The surface this nanobody covers on its target, an NlpE N-terminal domain-containing protein from Moheibacter, combines exposed hydrophobic side chains with lysines and aspartates, and includes a charged loop between two strands. All three of the binder's CDR loops reach it, as does part of the framework. Every structure and every change in binding described here comes from computation, with nothing measured at the bench.

Target sequence: MKILYFMLLLSSISFAQKQISLEEIPQNFDKKVTICDKIYGSYIIKSNGMTLLNVGKSYPDNPLTLAIFEKDLKNFSYIPADFLPEKSFCVTGKLILYKDKPEIILKSEKDIQIIENSQK

Starting nanobody: QVQLVESGGGLVQAGDSLRLSCAASGRTFSSDNIGWFRQALGKEREFVAVITGSLGRTYYTDSVKGRFTISRDNAKNTVYLQMNSLKPEDTAVYYCARMDYRYDYSTNELIRKYYWGQGTQVTVSS

Computed backbone of the complex, before any changes:
Amino acid sequence: MKILYFMLLLSSISFAQKQISLEEIPQNFDKKVTICDKIYGSYIIKSNGMTLLNVGKSYPDNPLTLAIFEKDLKNFSYIPADFLPEKSFCVTGKLILYKDKPEIILKSEKDIQIIENSQK
Amino acid sequence: QVQLVESGGGLVQAGDSLRLSCAASGRTFSSDNIGWFRQALGKEREFVAVITGSLGRTYYTDSVKGRFTISRDNAKNTVYLQMNSLKPEDTAVYYCARMDYRYDYSTNELIRKYYWGQGTQVTVSS
Repeated sequence: MKILYFMLLLSSISFAQKQISLEEIPQNFDKKVTICDKIYGSYIIKSNGMTLLNVGKSYPDNPLTLAIFEKDLKNFSYIPADFLPEKSFCVTGKLILYKDKPEIILKSEKDIQIIENSQK
Repeated sequence: QVQLVESGGGLVQAGDSLRLSCAASGRTFSSDNIGWFRQALGKEREFVAVITGSLGRTYYTDSVKGRFTISRDNAKNTVYLQMNSLKPEDTAVYYCARMDYRYDYSTNELIRKYYWGQGTQVTVSS
């Protein structure tokens, strides 16, 4: 009874787009959030082609990783691993604890907005 | 299926300590992310703490930092939540969960797949 009632409450609670800082990550697992920061580096996992982007600090100390599955790279007009390092950005997506690290998975260019000085 | 059993709840006074246990039956969960959540009466279930798989990283919600400690004993296949300096606001049913995600290739989404215990009541009187 409690489990069924609780499951129904979880399914009815779906929040979009709360802007948070990197320090607020633990309070926001499984929520859709917006985070603005800087990408410090990238890595492509050889075995599965996944692109990883290090947010806030360089690997391994980065508090957040952005991940792009290889099959979703077609949804970007640039090569994320080459283009995104050193960019300031805002990302919107579901914040998860995937394996051992906080992550947001990007599905397309629409999930990430690049912040450029000329657009201020 | 892994079954999770919470224990160690009870009625205590503000300032007291309790240790909750989350034990798994059937299989080793030493590589799983195991979290504690709580639900106070009339509120949504909220995240409290997590200990991650093989690296053992820990994350805590702000309201419990410095008071609660999550730990894992792989020999006993058990995760603990040590709760110190308890406050009336910590009153809730505490649940442990194996926190996982499954990739759904048809929707191209990671789907949340949590396996919940039955819960243990913690009541902190002033």

Residues are numbered sequentially along each chain, not by an antibody scheme. Each round mutates the incumbent, the best binder so far.

## Round 1: N33D

Q: In CDR1, N33 hydrogen-bonds to the backbone of target K99. What does N33D do?

A: It is predicted to be strongly deleterious, and no reliable complex emerges. Aspartate probably suffers from losing the amide's hydrogen-bond donor and bringing negative charge near target D100.

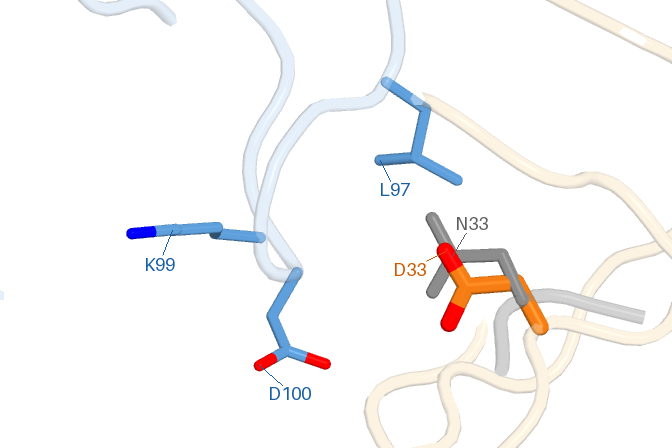
N33D beside target L97, K99 and D100, with the old side chain in gray, the new in orange and target residues in blue. Dashes in these pictures mark polar contacts in a single prediction; some don't hold up in repeat predictions, and the text doesn't count them.

## Round 2: N33Y+L55K+N108T+R112W

Q: Binder N33 bonds to target K99, L55 rests on target D100, N108 bonds to target K71, D72 and K107, and R112 forms a salt bridge with target D30. How does N33Y+L55K+N108T+R112W fare?

A: The calculation heavily disfavors it. With no trustworthy pose and several changes, no single mutation can be blamed.

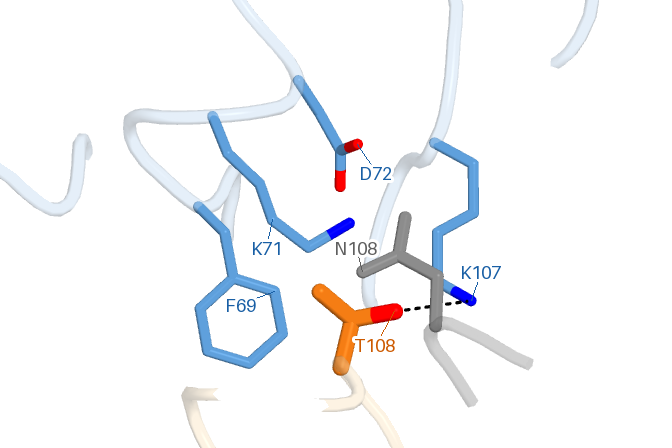
N108T with target F69, K71, D72 and K107.

## Round 3: Y101G

Q: In CDR3, Y101 hydrogen-bonds to target D30 and lies against target I96, L97 and Y98. What follows from Y101G?

A: The change is strongly disfavored, and the binder's placement becomes uncertain. Glycine supplies neither ring nor hydroxyl, and may also loosen the loop.

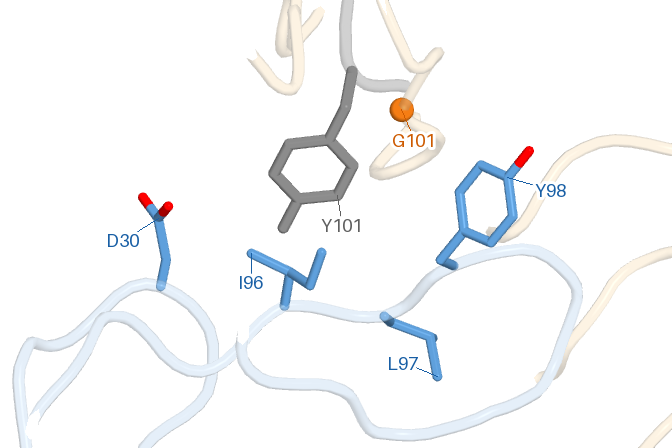
Y101G with target D30, I96, L97 and Y98.

## Round 4: Y114N

Q: Binder Y114 also hydrogen-bonds to target D30. How is Y114N received?

A: It is predicted to be deleterious, with no dependable pose. Asparagine can donate a hydrogen bond but is perhaps too short to reach.

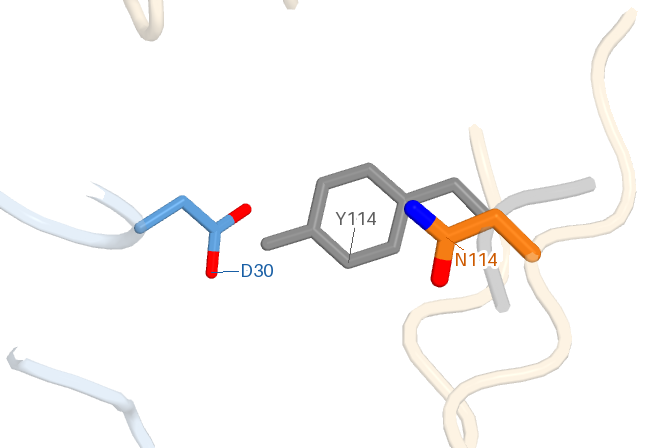
Y114N with target D30.

## Round 5: G53Y+Y59F+Y103Q+E109W

Q: Binder G53 bonds through its backbone to target D100, Y59 covers target P26, F29 and P102, Y103 meets target F69 and K71, and E109 pairs with target K107. What about G53Y+Y59F+Y103Q+E109W?

A: The set is sharply disfavored and yields no convincing complex. Added bulk or lost polar contacts could be responsible.

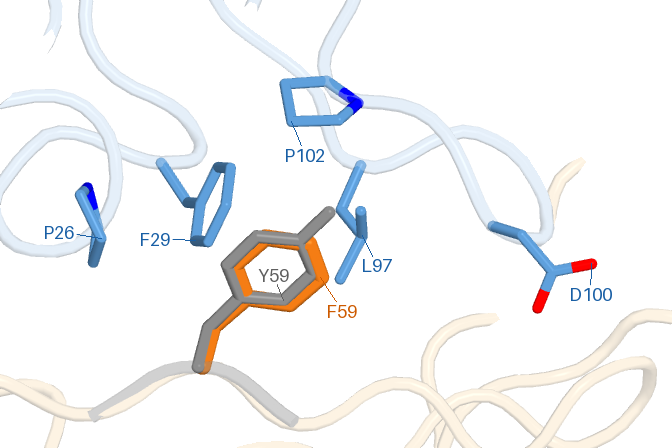
Y59F with target P26, F29, L97, D100 and P102.

## Round 6: Y103M

Q: In CDR3, Y103 leans on target F69 and K71, hydrogen-bonding to the lysine. What does Y103M do?

A: It is predicted to be beneficial and joins the incumbent. Methionine keeps the contact with target F69 and lets K71 go, suggesting that a flexible hydrophobic fit matters more here than the hydrogen bond.

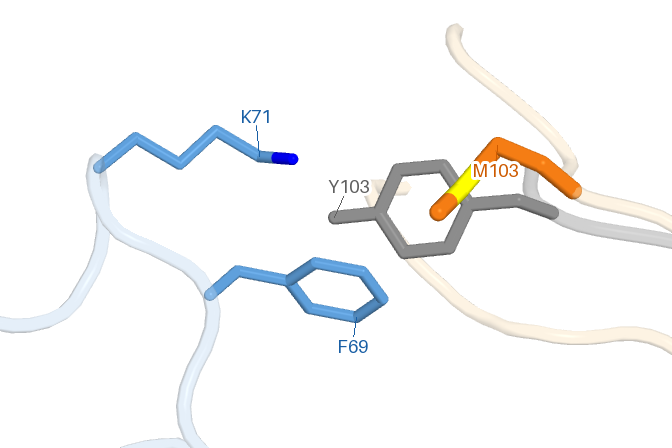
Y103M with target F69 and K71.

## Round 7: N108G

Q: Farther along CDR3, N108 now touches target K71 and hydrogen-bonds to target D72. How does N108G fare?

A: The calculation favors it, so it is carried forward. The glycine backbone bonds to target K107. Binder Y105 gains contact with target N48 and M50, and binder Y59 bonds to the backbone of target D100, while binder L110 leaves target Y98 and I105. Glycine's freedom may let the loop reseat.

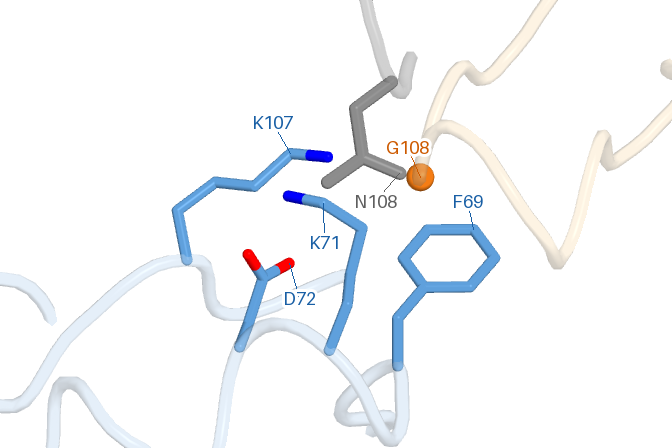
N108G with target F69, K71, D72 and K107.

## Round 8: L55K

Q: In CDR2, L55 rests against target D100 and bonds to it through the backbone. What comes of L55K?

A: The prediction is neutral, and the incumbent stays. Lysine makes the same contacts without adding a salt bridge, so the backbone may be what counts.

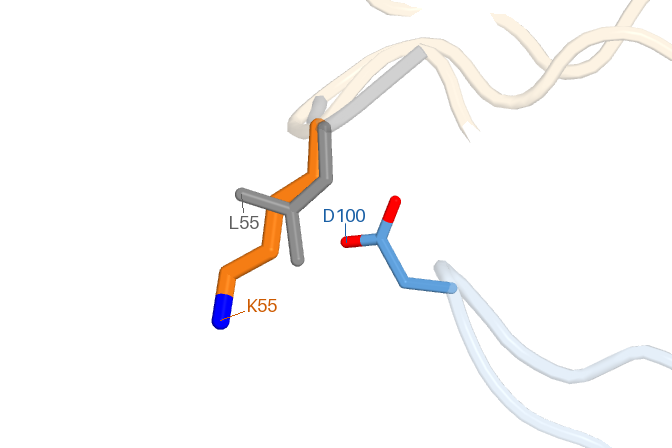
L55K with target D100.

## Round 9: Y105F

Q: In CDR3, Y105 sits against target N48, M50 and F69. What happens with Y105F?

A: It is predicted to be neutral and is not kept. The ring holds the same neighbors, so the hydroxyl seems dispensable. A new bond from binder Y101 to target K94 brings no evident gain.

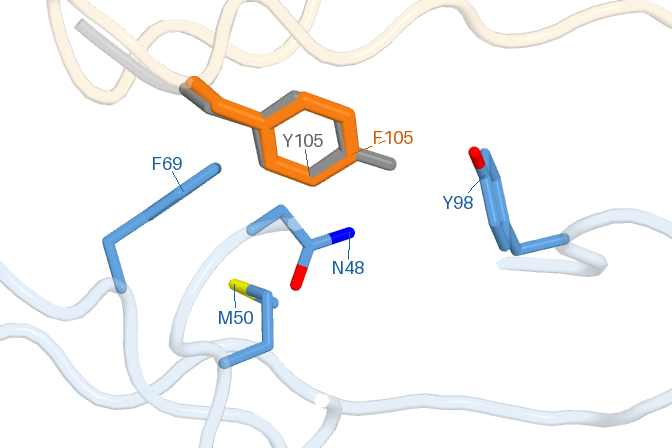
Y105F with target N48, M50, F69 and Y98.

## Round 10: N33I+V50E+T52I+Y105F

Q: Binder N33 bonds to target K99, V50 and T52 touch target L97, T52 also bonds to target D100, and Y105 covers target N48, M50 and F69. How does N33I+V50E+T52I+Y105F do?

A: It is strongly disfavored, with no reliable pose. Since Y105F alone is neutral, suspicion falls on the others, which remove hydrogen-bonding groups and put a charge beside a leucine.

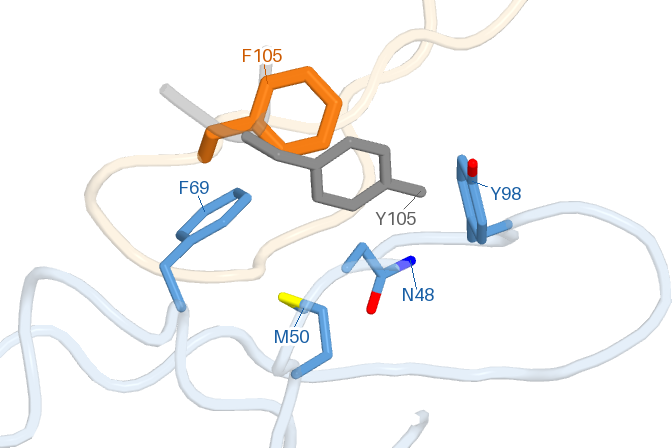
Y105F, laid onto the earlier design's pose, with target N48, M50, F69 and Y98.

## Round 11: S54R

Q: In CDR2, S54 only grazes target D100. What does S54R bring?

A: It is predicted to be deleterious, although arginine forms a salt bridge with that aspartate. The contacts do not explain the loss.

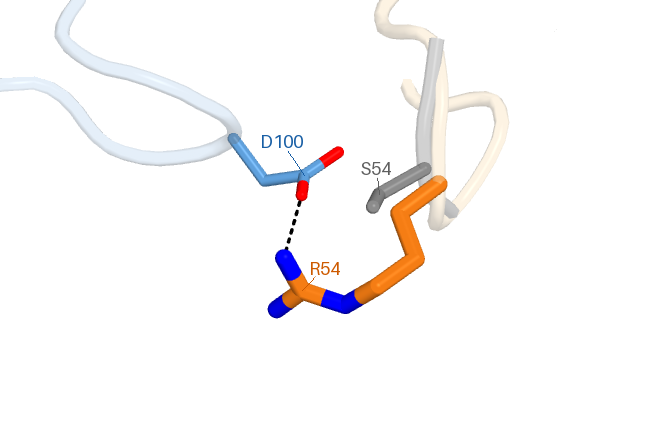
S54R with target D100.

## Round 12: L55K+Y105F+S106Q+R112K

Q: Binder L55 contacts target D100, Y105 covers target N48, M50 and F69, S106 brushes target K71, and R112 pairs with target D30. What about L55K+Y105F+S106Q+R112K?

A: This combination is favored by the calculation and becomes the incumbent. The first three positions keep their contacts, binder K112 gives up the salt bridge, and binder T52 leaves target L97. None of that explains the gain, and no single mutation can take the credit.

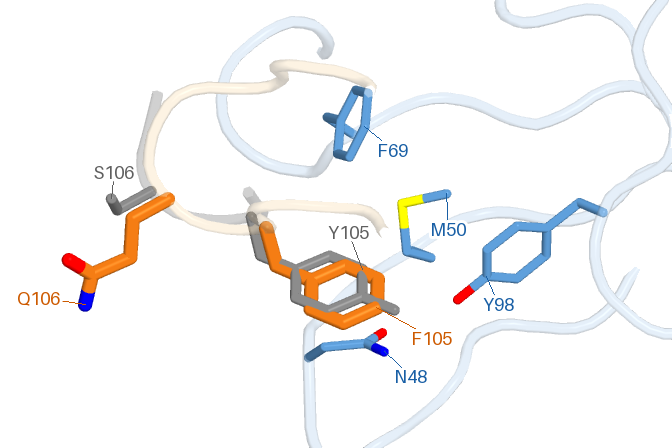
Y105F+S106Q with target N48, M50, F69 and Y98.

## Round 13: K55H+Y59M+R102V+F105Y

Q: Binder K55 and Y59 bond to target D100, and Y59 also spans target P26, F29, L97 and P102. Binder R102 skims target Y98, while F105 covers target N48, M50 and F69. How does K55H+Y59M+R102V+F105Y fare?

A: It is predicted to be highly deleterious, leaving no credible pose. Losing the well-connected binder Y59 is a plausible but unisolated cause.

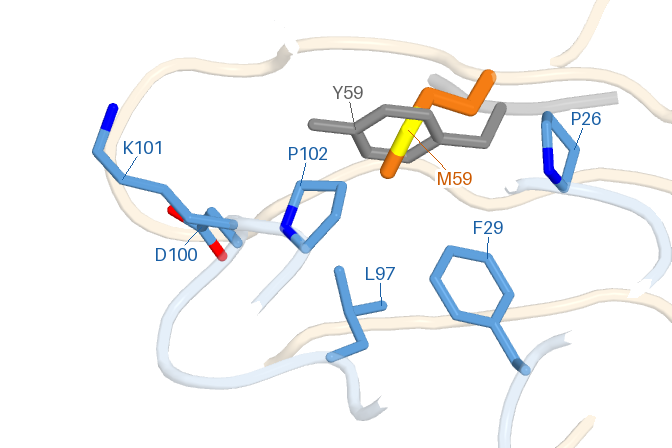
Y59M with target P26, F29, L97, D100, K101 and P102.

## Round 14: R57H

Q: In CDR2, R57 lies against target D100. What does R57H do?

A: The calculation strongly disfavors it. Histidine hardly reaches the aspartate, and binder Y59 loses target L97 and its bond to target D100. Binder T52 regains target L97 and binder K112 pairs with target D30, evidently without compensating. Arginine's length and charge may help seat CDR2.

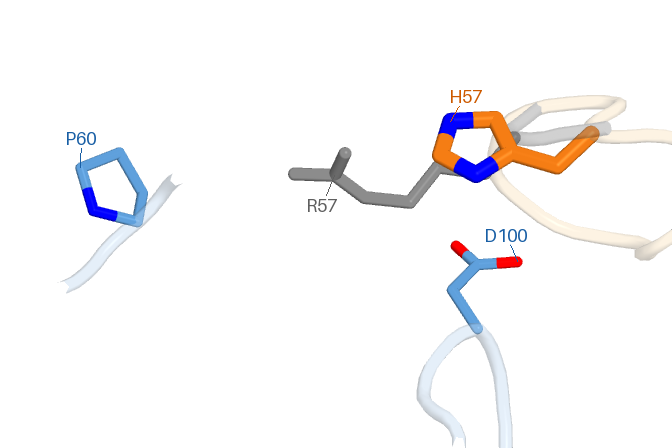
R57H with target P60 and D100.

## Round 15: Y101G

Q: Binder Y101 now touches target D30 and I96, still hydrogen-bonding to the aspartate. How does Y101G fare in this background?

A: Again it is predicted to be severely deleterious, with no dependable complex. The tyrosine appears to remain an anchor.

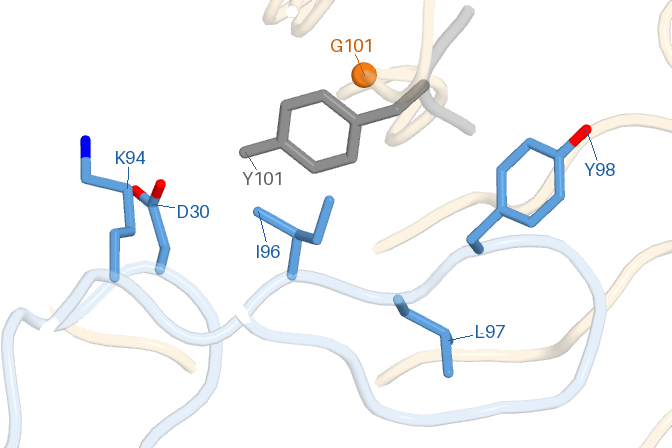
Y101G with target D30, K94, I96, L97 and Y98.

## Round 16: L110T

Q: In CDR3, L110 nestles against target I96. What follows from L110T?

A: The mutation is heavily disfavored, and the pose is unresolved. Shorter, more polar threonine probably covers this hydrophobic spot poorly.

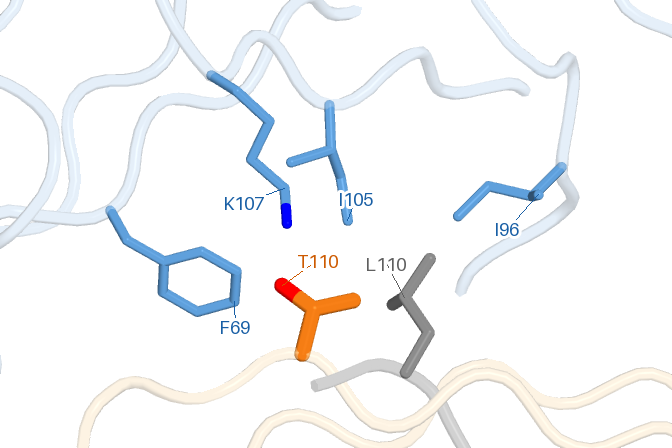
L110T with target F69, I96, I105 and K107.

## Round 17: N33D

Q: Binder N33 still bonds to the backbone of target K99. What does N33D do now?

A: It is once more predicted to be strongly deleterious. Aspartate touches target L97 and bonds to the backbone of target D100, but sits near that residue's negative charge. Binder K55 and Y59 lose their bonds to target D100, and Y59 leaves target L97, though binder K112 gains a salt bridge with target D30. Repulsion is the likely problem.

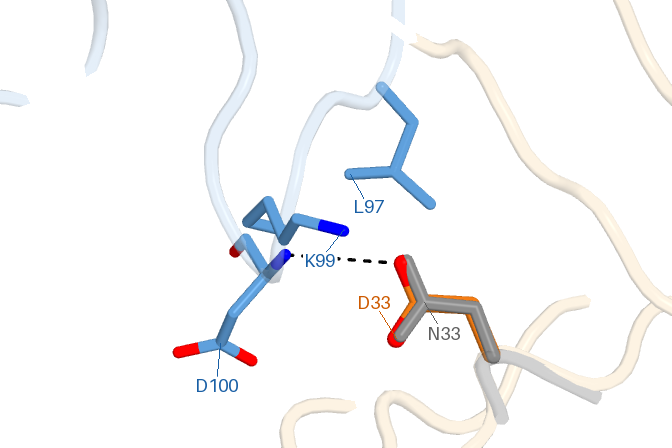
N33D with target L97, K99 and D100.

## What the predictions favor

The best design is Y103M+N108G+L55K+Y105F+S106Q+R112K. Its interface is confidently modelled, and it is predicted to bind far better than the start.

Final sequence: QVQLVESGGGLVQAGDSLRLSCAASGRTFSSDNIGWFRQALGKEREFVAVITGSKGRTYYTDSVKGRFTISRDNAKNTVYLQMNSLKPEDTAVYYCARMDYRMDFQTGELIKKYYWGQGTQVTVSS

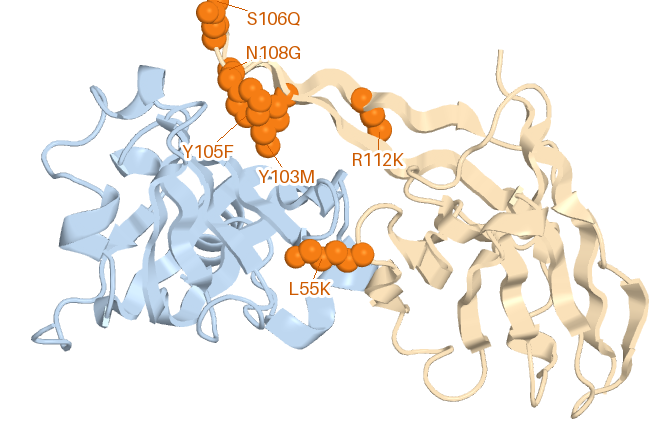
The final complex, with the target in pale blue, the binder in pale orange and the changed side chains as orange spheres.

Around target K99 and D100, the predictions favor a neutral amide at binder position 33 and a long, basic arginine at 57, amid hydrogen bonds from CDR2. An acid at 33 is disfavored, but so is arginine at 54: opposite charge alone is not enough.

Binder Y59 and framework F47 cover target P26 and F29, though neither is tested alone. Near target D30 and I96, the calculation prefers tyrosines at binder positions 101 and 114 and leucine at 110. Over target M50 and F69, it favors methionine at binder 103 and accepts either tyrosine or phenylalanine at 105, with glycine at 108 apparently helping the loop settle. The predictions argue for keeping this hydrophobic cover and against shortening the binder's side chains at 57, 101, 110 or 114.